# Shaping a nanobody against an ATP synthase subunit

The target is an ATP synthase F1 complex delta/epsilon subunit N-terminal domain-containing protein from Bacteroidota, possibly a single domain of it: MKVNIISPEKLVYEGEVTLLQLPGIDGLFQILNNHAAIISVLAKGKIRLVTKDEELFIPINSGVIECSNNIIQILIQ

The starting binder is a 121-residue nanobody: QVQLVESGGGSVQAGGSLRLSCAASGYTESILAYAWFRQAPGKGDERVAVILTSVGFTNYADSVKGRFTISQDNAKNTVYLQMNSLKPEDTALYYCASASPEGSGPGGINWGQGTQVTVSS

Structure prediction before any mutation:
């Protein structure tokens, strides 16, 4: 999965991940190799990114995710 | 109570243009994103376009790139879809979505009822 994470000020992350875990307003959820189109609001918490060799955590206060065609765009604040 | 109301649908010949509007009301906090979806007969829902309101980032379905433009007027809490070079395959019910912490639907998403677009050859 290709992931772009942006804030109003800068690009925060760009890369390939095998798992993406997100703090949704309805609870924690994961995206593995999903091609379905989704849009969802994110709550305060940490975005967990698992790549080929590492695990990264990005703290956020809020955000929105848009996913289609194995490309993921995330706005964080 | 938050609401989304679409307008601007109708019938047009292939090659024509239409502009859809979606007015958002009842929101007390910022709307984080708007999207347009469409549902054609016998097909599942397709995300047509999205805009991330604070940064103006847009993204489009491959099927509409270069023909459709999403835009916003944040002062009016309104999102638009300019549809040019319309094809019969664009015939669908078009409906907007908003992403907000105030949203009552799953994932903070509210949906409009939709406006019909019909493109004849």
């Amino acid at each position: 999965m290709k992931v772009n994470i942006i804030s109003p000020e800068k690009l925060v992350y760009e890369g390939e991940v095998t798992l993406l875990q997100l703090p949704g307003i309805d609870g924690l959820f994961q995206i593995l190799n999903n091609h379905a189109a989704i849009i969802s609001v994110l709550a305060k918490g940490k975005i967990r990114l698992v790549t080929k060799d590492e695990e990264l955590f990005i703290p956020i206060n809020s955000g929105v995710i848009e996913c289609s065609n194995n490309i993921i765009q995330i706005l964080i604040q | 109570q938050v609401q989304l109301v679409e307008s601007g649908g109708g019938s047009v010949q292939a090659g024509g243009s239409l502009r859809l509007s979606c007015a958002a009301s009842g929101y007390t906090e910022s709307i984080l994103a708007y999207a347009w979806f469409r549902q054609a007969p016998g097909k599942g829902d397709e995300r047509v376009a999205v805009i991330l309101t604070s940064v103006g980032f847009t993204n489009y379905a491959d099927s509409v790139k270069g023909r459709f433009t999403i835009s916003q007027d944040n002062a009016k809490n309104t999102v638009y879809l300019q549809m040019n070079s319309l094809k019969p395959e664009d015939t669908a019910l078009y409906y907007c979505a908003s992403a907000s912490p105030e949203g009552s639907g799953p994932g903070g998403i509210n949906w409009g009822q939709g406006t019909q677009v019909t493109v004849s050859s």

The site lies mostly on target strands, with hydrophobic I39, V41, V64 and L75 alongside polar E66, S68 and Q73, and loop residues P8 and D26. Initially, the binder's CDR1 meets V64, CDR2 covers P8, E66, Q73 and L75, and CDR3 reaches D26, I39 and V41. Its framework R47 forms a salt bridge with E66.

All structures and outcomes here are model predictions, not experimental results. Numbering is sequential along each chain, with no antibody scheme. Each variant mutates the best binder so far, the incumbent, and is compared with it.

## 1. S54K

With S54K, predicted binding is better than that of the starting design. The CDR2 serine only grazes target P8 and L75, whereas lysine lies against both and hydrogen-bonds to Q77. Its longer reach probably helps. This variant becomes the incumbent.

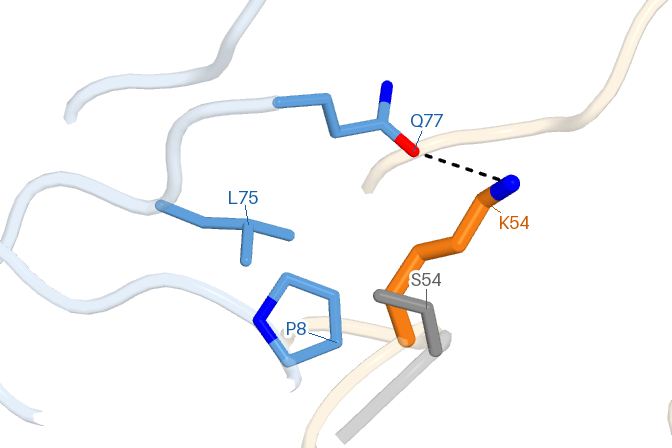
S54K beside target P8, L75 and Q77, with the old side chain gray, the new one orange and target residues blue. Each close-up shows one of several predicted models, with close polar atoms joined by dashes; the description keeps to bonds found in a majority of the models.

## 2. L32F

L32F seems to strongly disfavor complex formation in the model. The CDR1 leucine rests on target G63 and V64, and phenylalanine yields no reliable placement of the binder. The ring may be too bulky here, and L32 stays.

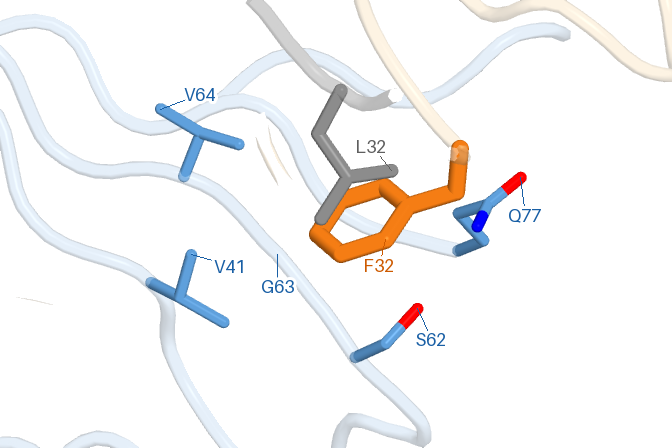
L32F near target G63 and V64.

## 3. L52F+F57Y

L52F+F57Y sends predicted binding up. In CDR2, L52 contacts only target L75, while F52 spreads across V64, E66, Q73, I74 and L75. Y57 keeps the ring against Q73 and adds a hydroxyl that hydrogen-bonds to E66. Either change could be responsible, and both join the incumbent.

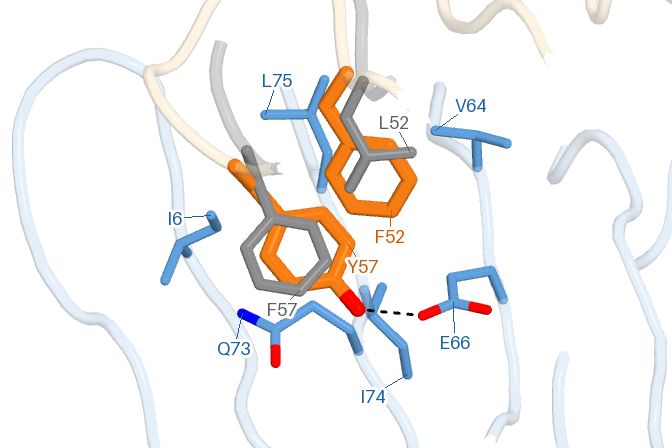
L52F+F57Y with target V64, E66, Q73, I74 and L75.

## 4. G107R

As far as modelled binding goes, G107R is about neutral. This CDR3 position keeps its backbone hydrogen bonds to target D26 and V41. Arginine adds contact with S40 and a hydrogen bond to the I39 backbone, without evident benefit. The incumbent keeps glycine.

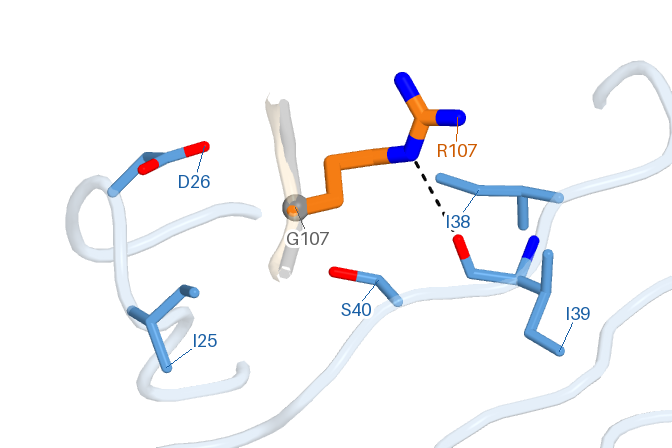
G107R near target D26, I39 and S40.

## 5. K54N+S100I+P106K+I109T

K54N+S100I+P106K+I109T is flagged for a large predicted affinity loss. The shorter N54 gives up the hydrogen bond to target Q77 and most contact with L75. In CDR3, T109 trades hydrophobic contact with target I39 for a bond to its backbone, while positions 100 and 106 remain peripheral. Binder Y57 and N59 also lose their bonds to E66. No single mutation can be blamed, and none is kept.

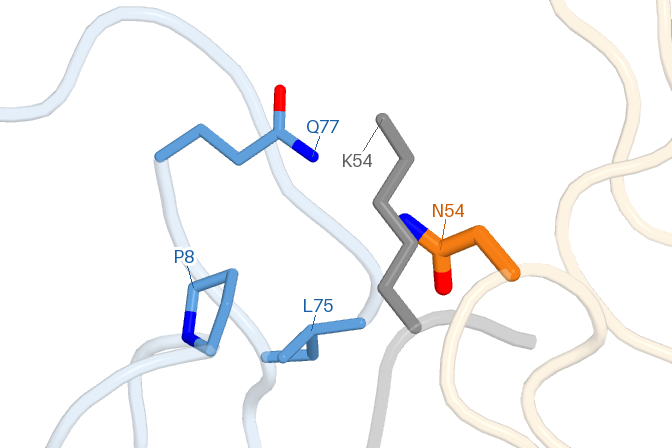
K54N beside target P8, L75 and Q77.

## 6. Y57N+A99P+S100V+G107E

With Y57N+A99P+S100V+G107E, expected binding worsens sharply. No dependable complex emerges, so causes are speculative. N57 removes the ring that lies on target E66 and Q73, proline constrains CDR3, and E107 could bring negative charge near target D26. The incumbent stands.

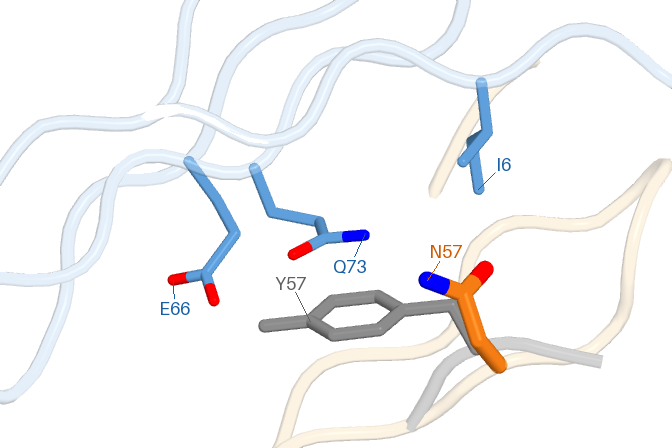
Y57N overlaid on the earlier design's pose, with target I6, E66 and Q73.

## 7. Y57H

After Y57H, predicted binding is far worse than the incumbent's. Histidine makes no consistent target contact, losing both the hydrogen bond to E66 and the packing against Q73. Its smaller ring probably cannot span the gap, so tyrosine remains.

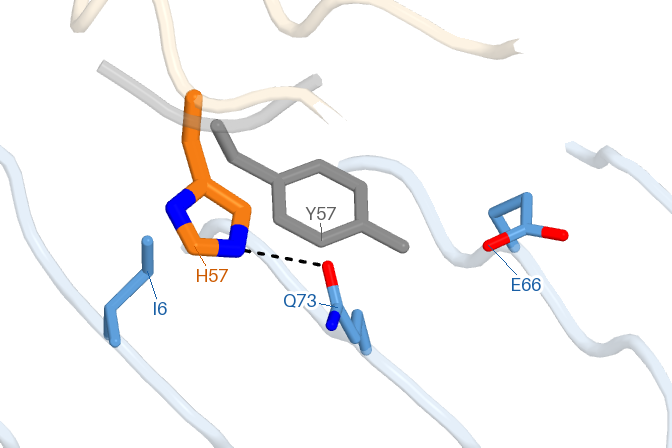
Y57H near target I6, E66 and Q73.

## 8. G107P

G107P appears to strongly disfavor the modelled complex. Proline touches target S40 and preserves the backbone bond to V41, but the bond to D26 disappears, as does binder N59's bond to E66. Proline has no backbone NH to donate, which plausibly explains the D26 loss. It is discarded.

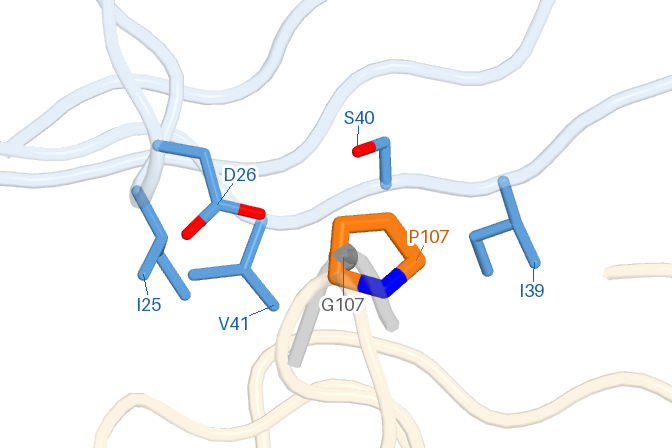
G107P with target D26, S40 and V41.

## 9. V55L+Y57N+P101M+G107K

V55L+Y57N+P101M+G107K sends predicted binding far down. The model cannot settle on a pose. The variant again removes Y57 and enlarges V55, which sits on target I6 and L75, but the two CDR3 mutations may also contribute. All are dropped.

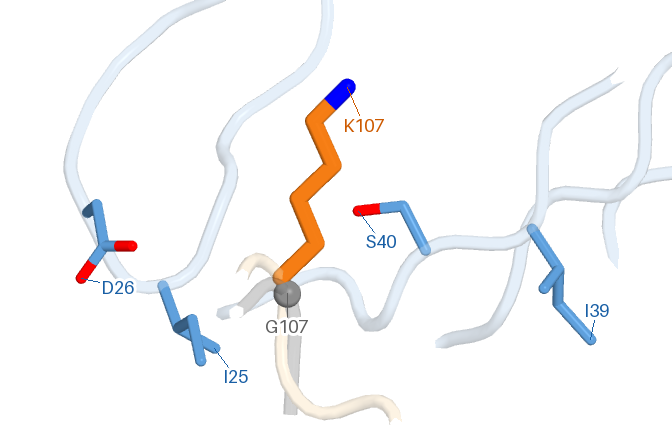
G107K near target D26, I39 and S40.

## 10. A33W

For predicted binding, A33W is highly detrimental. The CDR1 alanine sits against target V64, and with tryptophan no trustworthy docking arrangement is found. There is probably too little room for an indole ring. Alanine stays.

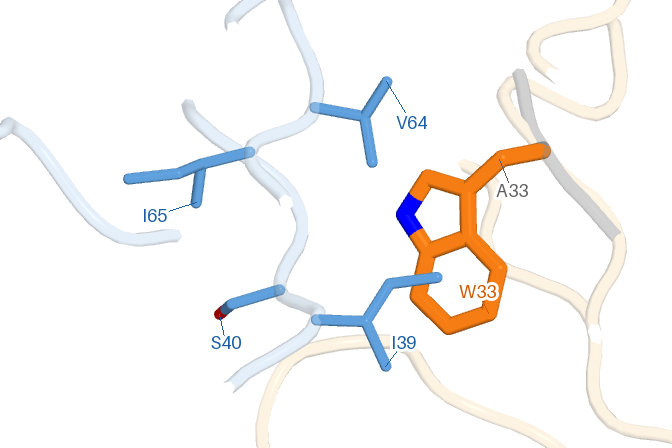
A33W overlaid on the earlier design's pose, with target I39, S40, V64 and I65.

## 11. F52L+K54S+Y57F+I109L

F52L+K54S+Y57F+I109L is flagged for a predicted affinity loss. Restoring the original CDR2 shrinks position 52's footprint to target L75 and removes the side-chain bonds from position 54 to Q77 and from 57 to E66. L109 still covers target I39, so the reversions are the likelier cause. The incumbent is unchanged.

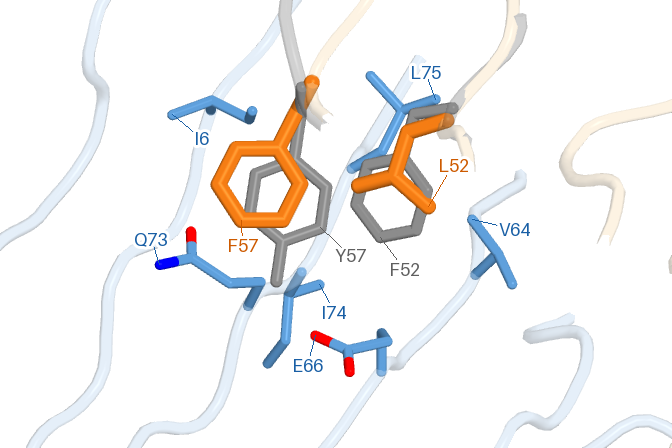
F52L and Y57F with target V64, E66, Q73 and L75.

## 12. V55R+P101F+G107S+I109L

With V55R+P101F+G107S+I109L, computed binding worsens greatly. The binder's position becomes uncertain, leaving no contacts to interpret. Arginine may suit the hydrophobic patch at target I6 and L75 poorly, though CDR3 changes too. Nothing carries forward.

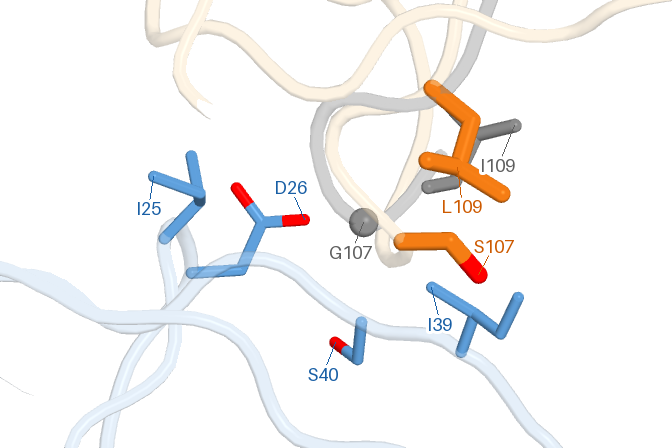
G107S and I109L near target D26, I39 and S40.

## 13. N59I

Binding after N59I is predicted to be much worse than the incumbent's. The CDR2 asparagine hydrogen-bonds to target E66 and S68. Isoleucine instead leans on Q73, and binder F52 loses contact with E66 and Q73. Nonpolar bulk may disturb this polar patch, and the mutation is rejected.

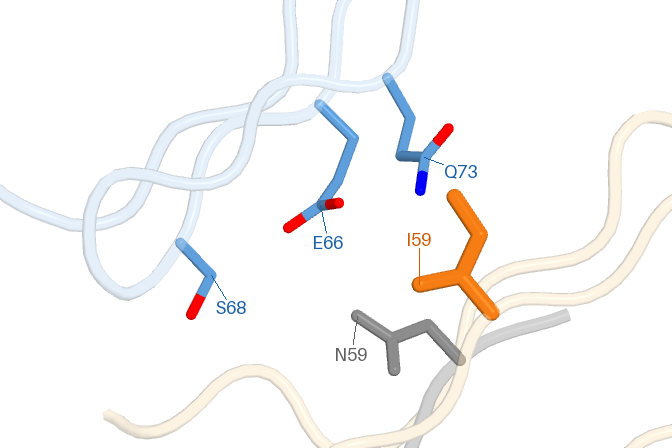
N59I with target E66, S68 and Q73.

## 14. K54Y

K54Y seems to disfavor complex formation in the model. Tyrosine merely brushes target P8 and Q77, giving up lysine's contact with L75 and its bond to Q77. A flexible chain apparently fits better than a rigid ring. K54 is retained.

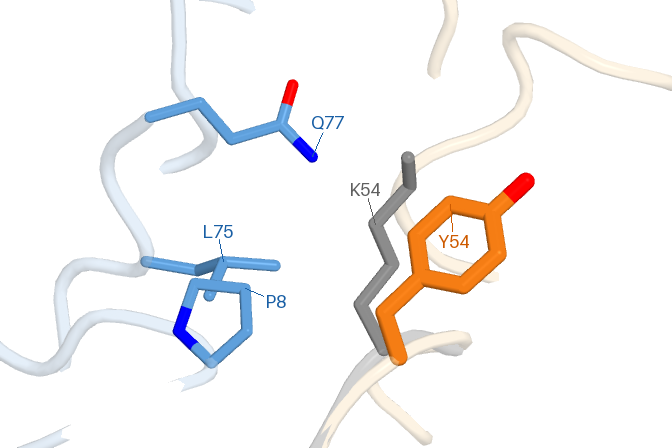
K54Y beside target P8, L75 and Q77.

## 15. G108N

G108N sends predicted binding down. Asparagine makes fuller contact with target I25 and V41 than glycine does, but neighboring binder G107 loses its backbone bond to D26. CDR3 may need glycine's flexibility here, and G108 stays.

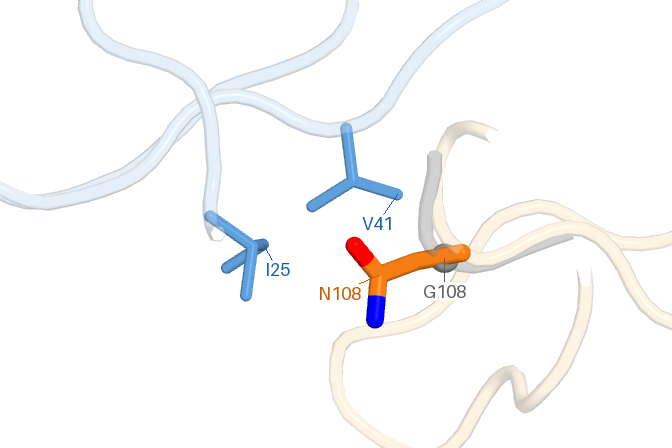
G108N beside target I25 and V41.

## 16. N59F

In terms of expected binding, N59F is detrimental. Like isoleucine, phenylalanine contacts target Q73 and forgoes the bonds to E66 and S68. Binder Y57 also loses its bond to E66 and its contact with Q73, again suggesting that nonpolar bulk unsettles the neighbors. The incumbent holds.

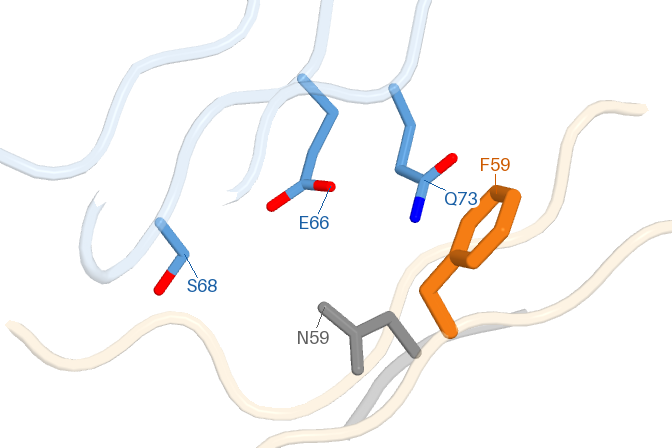
N59F with target E66, S68 and Q73.

## 17. A99S+P101L

A99S+P101L is flagged for a large loss in predicted affinity. S99 remains as marginal as alanine, and L101 gains contact with target V41, but binder G107 loses its bond to D26. A shift in CDR3 shape could be responsible. Neither mutation is kept.

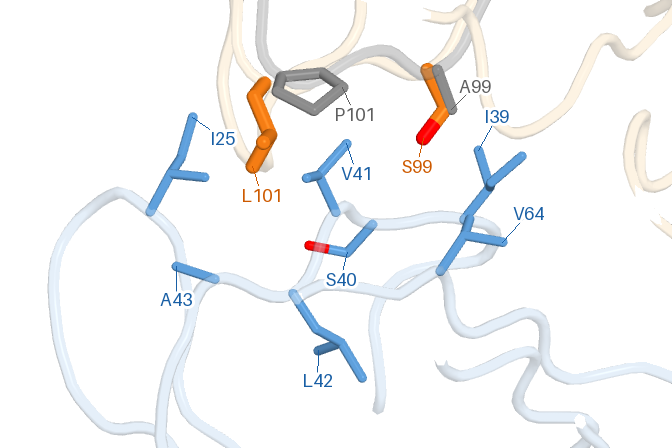
A99S+P101L near target I25, I39, V41 and V64.

## 18. E29D+G56S+N59G+G107R

With E29D+G56S+N59G+G107R, predicted binding improves. R107 again adds contacts with target I39 and S40 while preserving the backbone bonds to D26 and V41, yet it is about neutral alone. Position 29 in CDR1 and position 56 in CDR2 make no lasting target contact before or after. G59 gives up the bonds to E66 and S68, so these are dispensable in this combination. The contacts do not explain the gain. All four mutations are carried forward.

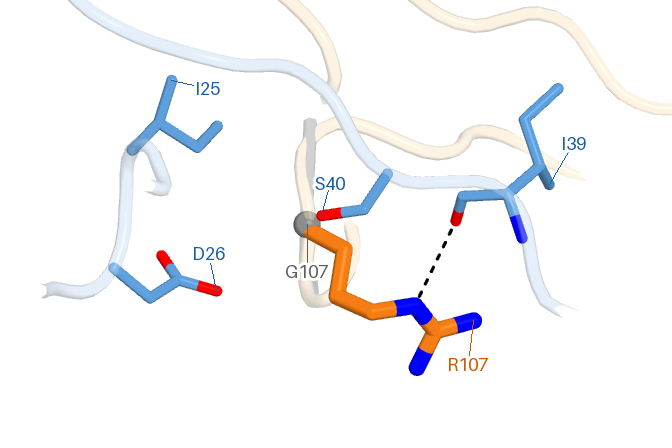
G107R near target D26, I39 and S40.

## The resulting design

Variant 18 is the best overall, with a confidently modelled interface and far better predicted binding than the start. It carries E29D+L52F+S54K+G56S+F57Y+N59G+G107R.

Final sequence: QVQLVESGGGSVQAGGSLRLSCAASGYTDSILAYAWFRQAPGKGDERVAVIFTKVSYTGYADSVKGRFTISQDNAKNTVYLQMNSLKPEDTALYYCASASPEGSGPRGINWGQGTQVTVSS

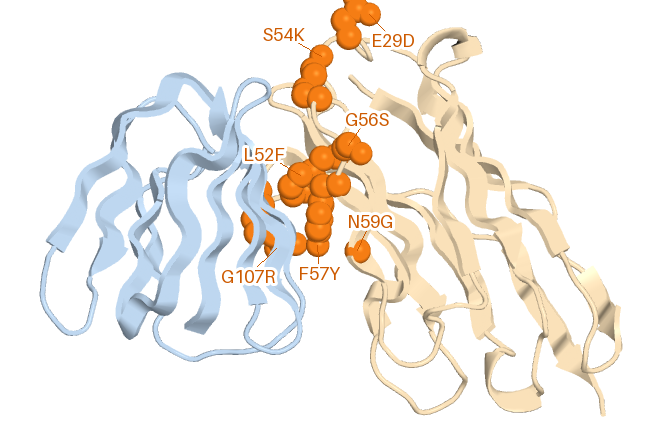
The final complex, with the target pale blue, the binder pale orange and side chains that differ from the start as orange spheres.

## What this target wants

The predictions favor an aromatic CDR2, with binder F52 across target V64, E66, Q73 and L75, and Y57 hydrogen-bonded to E66 beside the R47 salt bridge. Position 54 does best with lysine, which still lies on target L75 in the final model, although its bond to Q77 is absent. Modest hydrophobic side chains complete the surface: binder L32 and A33 on target V64, V55 on I6 and L75, and F37 and I109 on I39.

In CDR3, the predictions favor intact backbone bonds from position 107 to target D26 and V41, which glycine and arginine both provide. Added contacts do not compensate in any variant that loses the D26 bond.

They disfavor large rings at binder positions 32 and 33, tyrosine at 54, histidine at 57, nonpolar bulk at 59, proline at 107 and asparagine at 108.